The target was an ACT domain-containing protein from unclassified Candidatus Micrarchaeota.

Target sequence: MPTVSMVVRKMLEEEPFIEDALEKGLINYTKLAHYLQERVEGEVGRKVEAPAILMALKRAGRSAREAGTANLDFSGCEIAVRGGVCEFNYRKTQGAIKAADSLFEVVDLAGGDILNVSYGNYEISVIVGEKLARQVGKKMEGEKLLSEAKKLSLLCVRFPKNIVGQVGFFSLITRALAWHGINIQETISTLTEFILVLNTKDAARAYDVLMELFSRKRSVGALE

Starting minibinder: NPNEEALKKLAEQYFQMDVSELLREKRKKGYFDKKEIKKEISKIFKRIRKQLQKALELHNDPAD

Predicted starting complex, target first:
Amino acid sequence: MPTVSMVVRKMLEEEPFIEDALEKGLINYTKLAHYLQERVEGEVGRKVEAPAILMALKRAGRSAREAGTANLDFSGCEIAVRGGVCEFNYRKTQGAIKAADSLFEVVDLAGGDILNVSYGNYEISVIVGEKLARQVGKKMEGEKLLSEAKKLSLLCVRFPKNIVGQVGFFSLITRALAWHGINIQETISTLTEFILVLNTKDAARAYDVLMELFSRKRSVGALE
Amino acid sequence: NPNEEALKKLAEQYFQMDVSELLREKRKKGYFDKKEIKKEISKIFKRIRKQLQKALELHNDPAD
């Protein structure tokens, strides 16, 4: 038996655009309450007055925002930017697989060289430091290059192991960047790292966005 | 109306976010058919446009 509050919260969580617009004061709470009334009554299984939905909307907006941020501990998170990155995409063939495997011979990963190779069903994606791009091109010579992107940077977020499995951490980061109009070319995830591949022109702004995001969440309370 | 312009800007941000997520998912699966991607982007556009149209009906007037 769902309550009005539970149903309204679920509906807002399913429509993050509407939720954000509501919390930014762009949508009228009373109008939204009337708009949702029939759907809420259907889920609750009884008549529900618009004022009750209005109250639930006001609570759900605050609660959803708090749930998305209040449970996340950003202490120990590190943000670093690494410029000078390229991406190359090749058709996946046996030859391309063997050539991509050989790329590890020309990089010093322990010394901090950048090489990430992702094997899809149809493509091989190679993300590499620009200083090594010529060597990658030589090793992959003869393979079918489908696309390439240059002037990329990595925005590297390293987080404590206790963040692993926390709901909304990656979504919070990507929503913050999207809100500021920053396009994410690709993401790379490991156990304690979340790496965003961005155009270099956006890297400094993206860094500032995430620094503010992490600082603001940590300063909740009377100091506001 | 500045609230309408703010809603349109927010809709564009959500469109860009959803397209970026689509491209990320297609790369993880290794699938890159341009016709299919265009079709999926069109679905995202239609969904975001519908949400924007509803939000414009529900928006606050700054004079309120």

All structures and changes in binding described here were computational predictions, not measurements.

The first variant was A6I/Y14F/Q51M. In the starting binder, A6 lay against target L26 and Q51 against target F17, while Y14 packed on target P16, F17 and D20 and hydrogen-bonded to D20 and the P16 backbone. The variant ranked worse, so the start remained the working design. No reliable pose emerged, but phenylalanine lacks tyrosine's hydroxyl, and lost hydrogen bonding was one plausible cost.

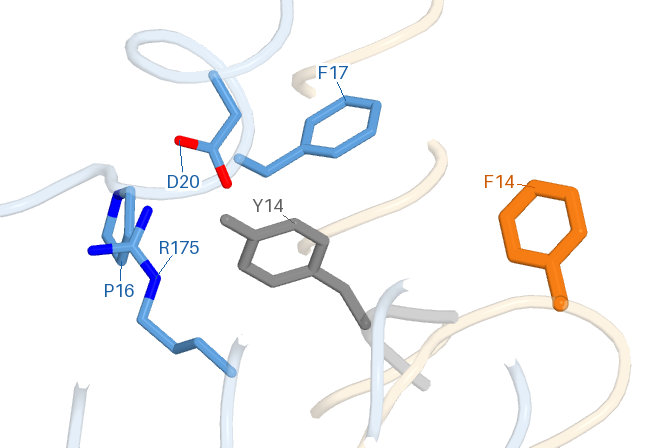
Y14F beside target P16, F17, D20 and R175, with the old side chain gray, the new one orange and target residues blue. The close-ups each come from a single predicted structure, whose polar contacts are dashed; the description keeps to bonds found in a majority of the models.

Q16L/F32Y/H59M/N60K changed the first helix and the loops. Binder Q16 and F32 had no steady partners, H59 grazed target residues 26–28 and K31, and N60 hydrogen-bonded to target G25, L26 and N28. Predicted affinity was higher, and this became the working design. In a shifted pose, L16 packed on target R175 and A176, M59 made a backbone hydrogen bond to K31, and K60 lay along G25, L26 and N28, keeping the L26 backbone bond. Y32 stayed free. Added nonpolar contact may have helped, though no mutation was tested alone.

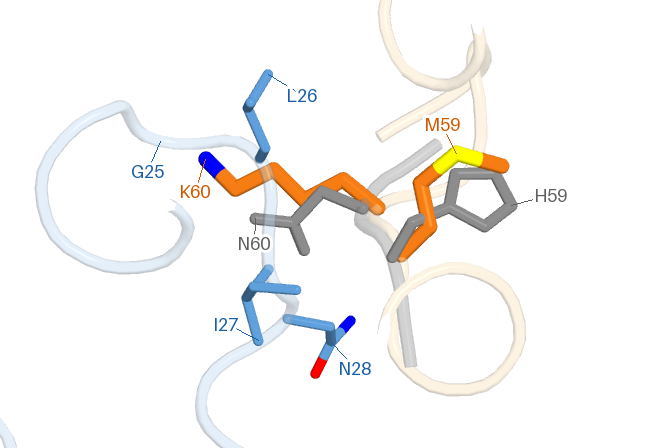
N60K and H59M with target G25, L26, I27 and N28.

In F15M/D18E/M59I, binder F15 had rested on target W179, D18 had been unengaged, and M59 had bonded to target K31. The ranking hardly moved, and the variant was set aside. I59 kept that bond, as a backbone interaction would allow. The pose shifted, M15 left W179 and binder D61 lost its salt bridge to K31, suggesting that neither contact was essential.

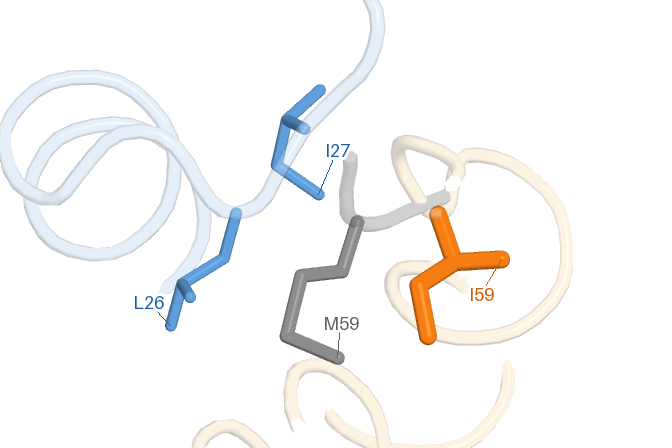
M59I near target L26 and I27.

A6G/S20Q/Q51N altered the binder's A6 on target L26, S20 at the edge of target R175, and Q51 on target F17. Predicted affinity was about the same, and the working design stood. With the pose shifted, G6 only brushed L26, Q20 had no steady partner and N51 still reached F17, while binder K60 gained a hydrogen bond to the target G25 backbone. Smaller residues seemed tolerable at 6 and 51.

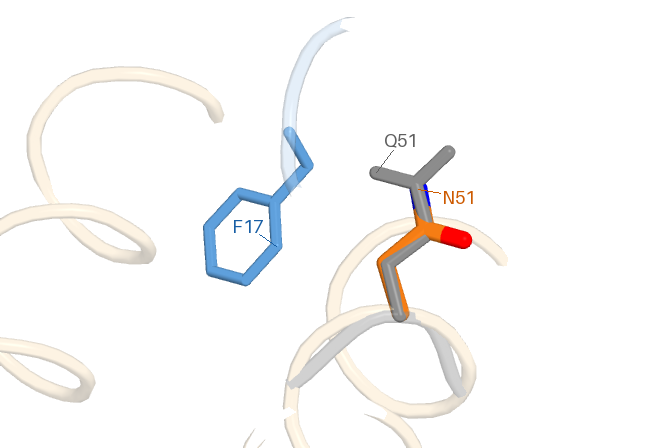
Q51N beside target F17.

Next came A11S/M17R/E21S/F45Y. Binder A11 had touched target F17 and W179, F45 had touched W179, and M17 and E21 had no steady contacts. This variant ranked level with the working design and was not kept. The pose moved, leaving S11 on F17 alone, Y45 off the target and R17 just skimming W179. The lost tryptophan contacts had apparently contributed little.

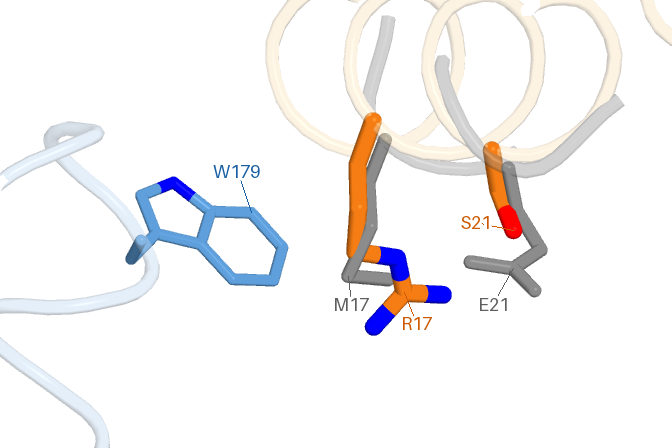
M17R and E21S near target W179.

A6D/L7A/L58F replaced binder A6 and L7, both on target L26, and L58 in the second helix, which nestled among target I27, K31, L32 and Y35 and shared a backbone hydrogen bond with N28. Predicted affinity was far lower, and the variant was dropped. It had no dependable pose. A charge and a shortened side chain beside L26 could have spoiled that hydrophobic contact, or the ring at 58 may have fitted poorly.

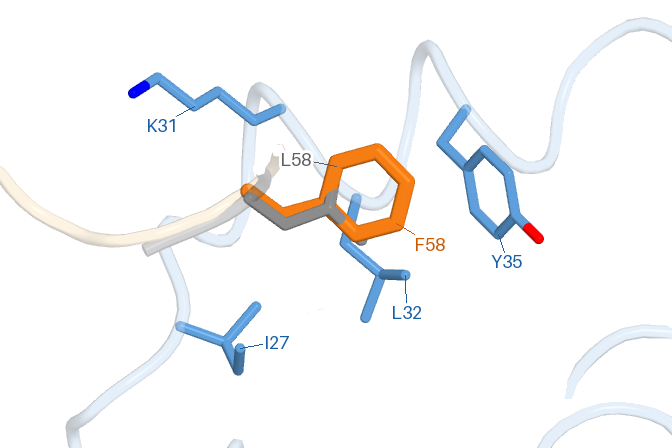
L58F among target I27, K31, L32 and Y35.

F15L/V19W/M59W involved the binder's F15 on target W179, V19 on target R175, and M59 with its backbone bond to target K31. It ranked far worse and was discarded. The model could not place it confidently. Since earlier changes at 15 and 59 had been tolerated, the bulk of the new tryptophans was a reasonable suspect.

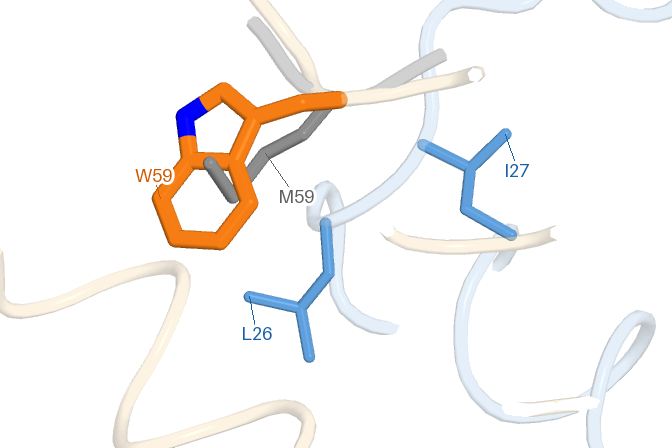
M59W near target L26 and I27.

Before E12D/L16I/L58E, binder E12 packed on target W179 and formed a salt bridge with R216, L16 lay on target R175 and A176, and L58 occupied its site by target I27 and L32. The mutations lowered predicted affinity and were not retained. The pose was uncertain, but a carboxylate would be costly to bury in leucine's largely hydrophobic niche.

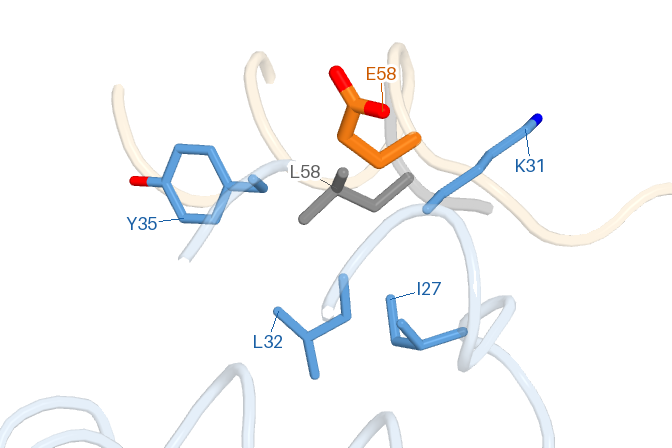
L58E with target I27, K31, L32 and Y35.

S20R/L23M/L58A combined another replacement of binder L58 with changes to S20, which grazed target R175, and the unengaged L23. The result ranked worse, leaving the working design in place. A58 kept the backbone bond to target N28 and touched K31 and L32, but no longer reached I27 or Y35. R20 and M23 found no partners. The shifted pose brought binder Q51 onto target E15 and I18, and K54 onto L32, yet this apparently did not repay the lost leucine packing.

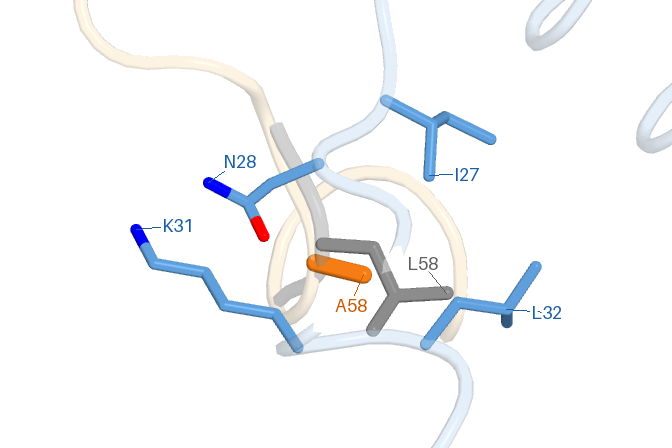
L58A with target I27, N28, K31 and L32.

Y14W/K34L/L52Y/K60R changed binder Y14, on target P16, F17 and D20, and K60, along target G25, L26 and N28. Binder L52 had only brushed F17, and K34 had no partner. Predicted affinity was essentially unchanged, so the variant was not adopted. In a shifted pose, W14 kept the packing and the D20 hydrogen bond, though not the bond to P16, and R60 bonded to the G25 and L26 backbones. Tryptophan may have sufficed because, like tyrosine, it is an aromatic hydrogen-bond donor.

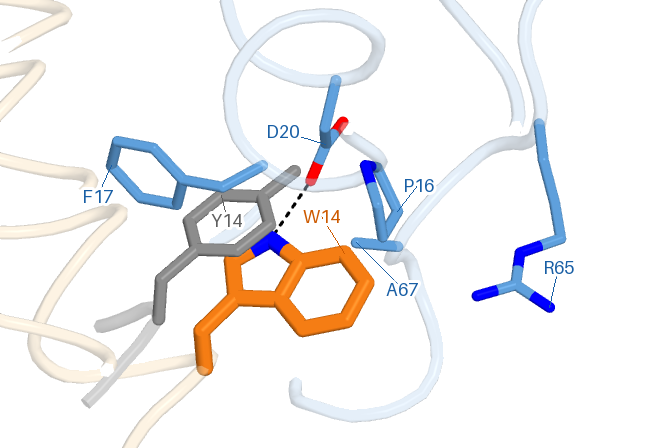
Y14W with target P16, F17, D20, R65 and A67.

N3Y/A6G/Q13M lay in the binder's first helix, where N3 and A6 packed on target L26 and Q13 barely reached target R216 and V220. It ranked better and became the working design. Y3 packed on L26, G6 scarcely touched it, and M13 settled on target A178 and W179. As the pose shifted, binder K9 and L10 gained W179 and M17 gained R175. Methionine probably suited this nonpolar patch better than glutamine, although Y3 could have shared the credit.

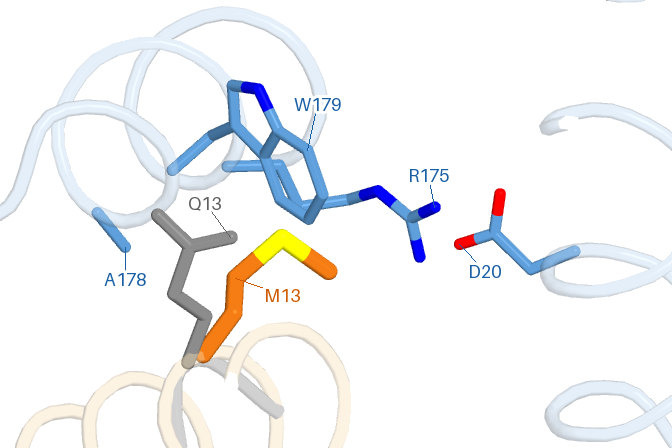
Q13M with target D20, R175, A178 and W179.

In R27K/Y31L/E57Y/L58S, binder R27 had formed salt bridges with target E87 and E186, Y31 had been free, E57 had grazed target K31, and L58 had filled its usual niche. Predicted affinity fell sharply, and the variant was rejected. No trustworthy pose was obtained. A small polar serine would have left the leucine site underfilled, and lysine may have paired less well with the glutamates.

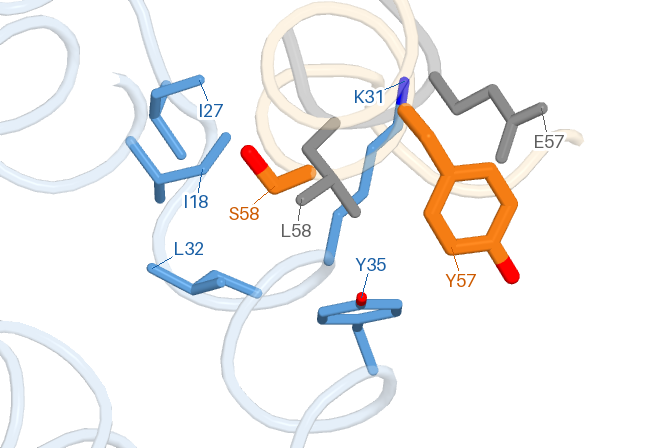
L58S and E57Y with target I18, I27, K31, L32 and Y35.

K9R/M17L/R24K replaced the binder's K9 on target W179, M17 on target R175 and A178, and R24, lightly touching target I184, E186 and T187. It ranked about the same and was not carried forward. R9 added a hydrogen bond to the W179 backbone, L17 packed on T174 and A178, and K24 lost touch with the target. Small gains and losses may have cancelled.

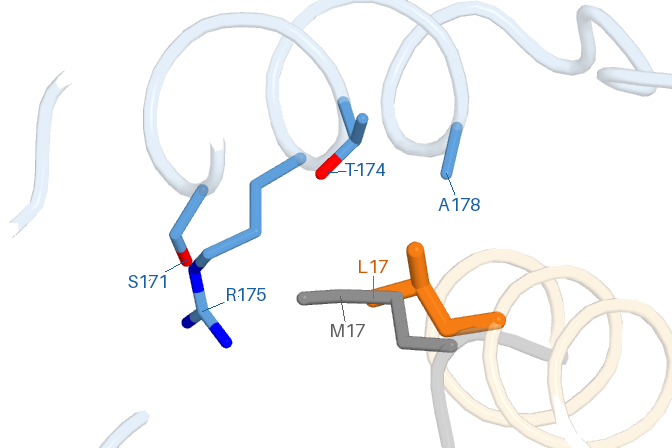
M17L with target S171, T174, R175 and A178.

Y3L/M17F/L58Y changed binder Y3 on target L26, M17 on target R175 and A178, and L58 among target I27, K31, L32 and Y35. The working design stayed, as this variant ranked far worse. Its pose was unresolved. Together with the phenylalanine variant, it suggested that an aromatic ring fitted badly at 58, though the accompanying mutations prevented firm attribution.

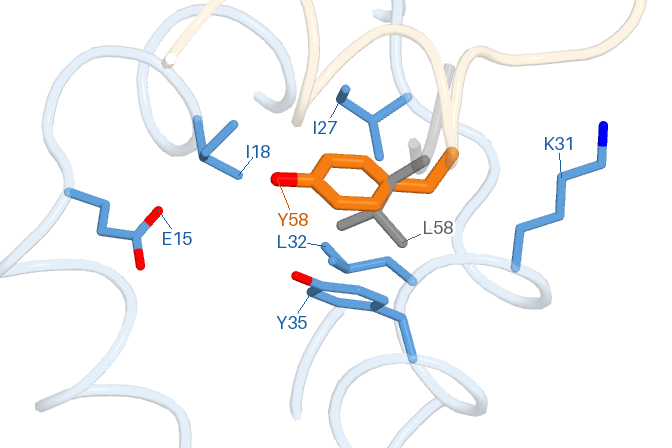
L58Y with target E15, I18, I27, K31, L32 and Y35.

K9R/E12R/Y31I altered binder K9, on target W179, along with E12 and Y31, neither then in steady contact. Predicted affinity rose, making this the working design. R9 again packed on W179 and hydrogen-bonded to its backbone, while R12 and I31 stayed unengaged. That bond may have helped, but it had also appeared in a variant with no net gain, so the contacts did not fully explain the result.

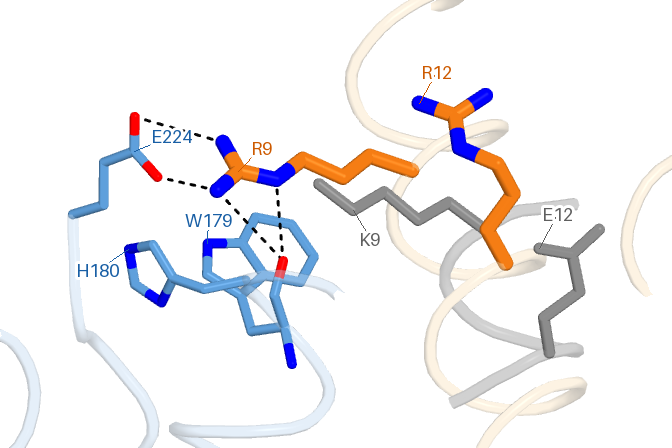
K9R and E12R near target W179, H180 and E224.

M17L/Q51N revisited binder M17, on target R175 and A178, and Q51, on target F17. The pair ranked better and was carried forward. L17 spanned T174, R175 and A178, and N51 stayed on F17. Binder M13 gained R175, while binder K28 lost target E123. Snugger packing along the target helix was a plausible cause, but each mutation had earlier appeared in a neutral combination, so the benefit seemed to depend on context.

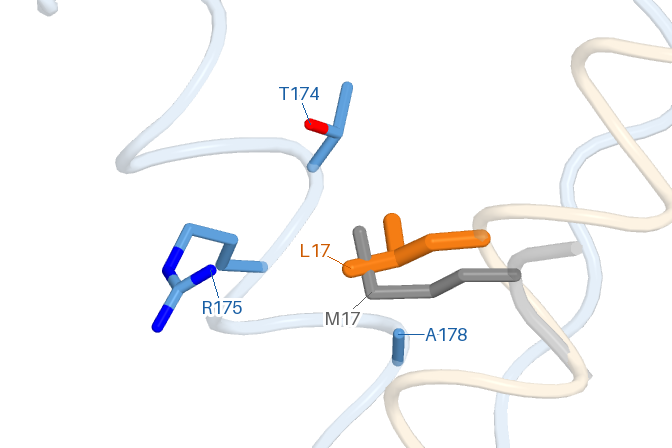
M17L with target T174, R175 and A178.

That design was the best overall, ranking far better than the start with a confidently predicted interface.

Final sequence: NPYEEGLKRLARMYFLLDVSELLREKRKKGIYDKKEIKKEISKIFKRIRKNLQKALELMKDPAD

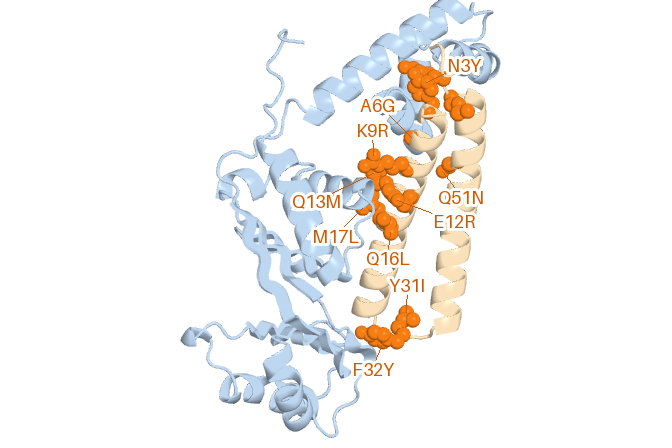
The final complex, with the target pale blue, the binder pale orange and side chains that differ from the start as orange spheres.

The predictions favored a binder that covered the target's exposed hydrophobic patches with well-fitting side chains. Leucine at binder position 58, against target I27, K31, L32 and Y35, was the clearest preference: every variant with a smaller, charged or aromatic replacement ranked worse, although each carried other mutations. Binder L10, A11 and Y14 gathered around target F17, and position 14 appeared to need an aromatic able to donate a hydrogen bond to target D20. Binder Y3 and L7 covered target L26.

Along target T174 to W179, the favored design placed methionine at 13, leucines at 16 and 17, and an arginine at 9 that reached the W179 backbone. Polar contacts completed the interface, with binder R27 and K54 pairing with target E186 and E15, and residues 58–60 making backbone hydrogen bonds to the target's G25–K31 stretch. The predictions argued against replacing L58 and, more tentatively, against removing the donor at 14, putting charge or losing packing beside target L26, and adding tryptophans at 19 and 59.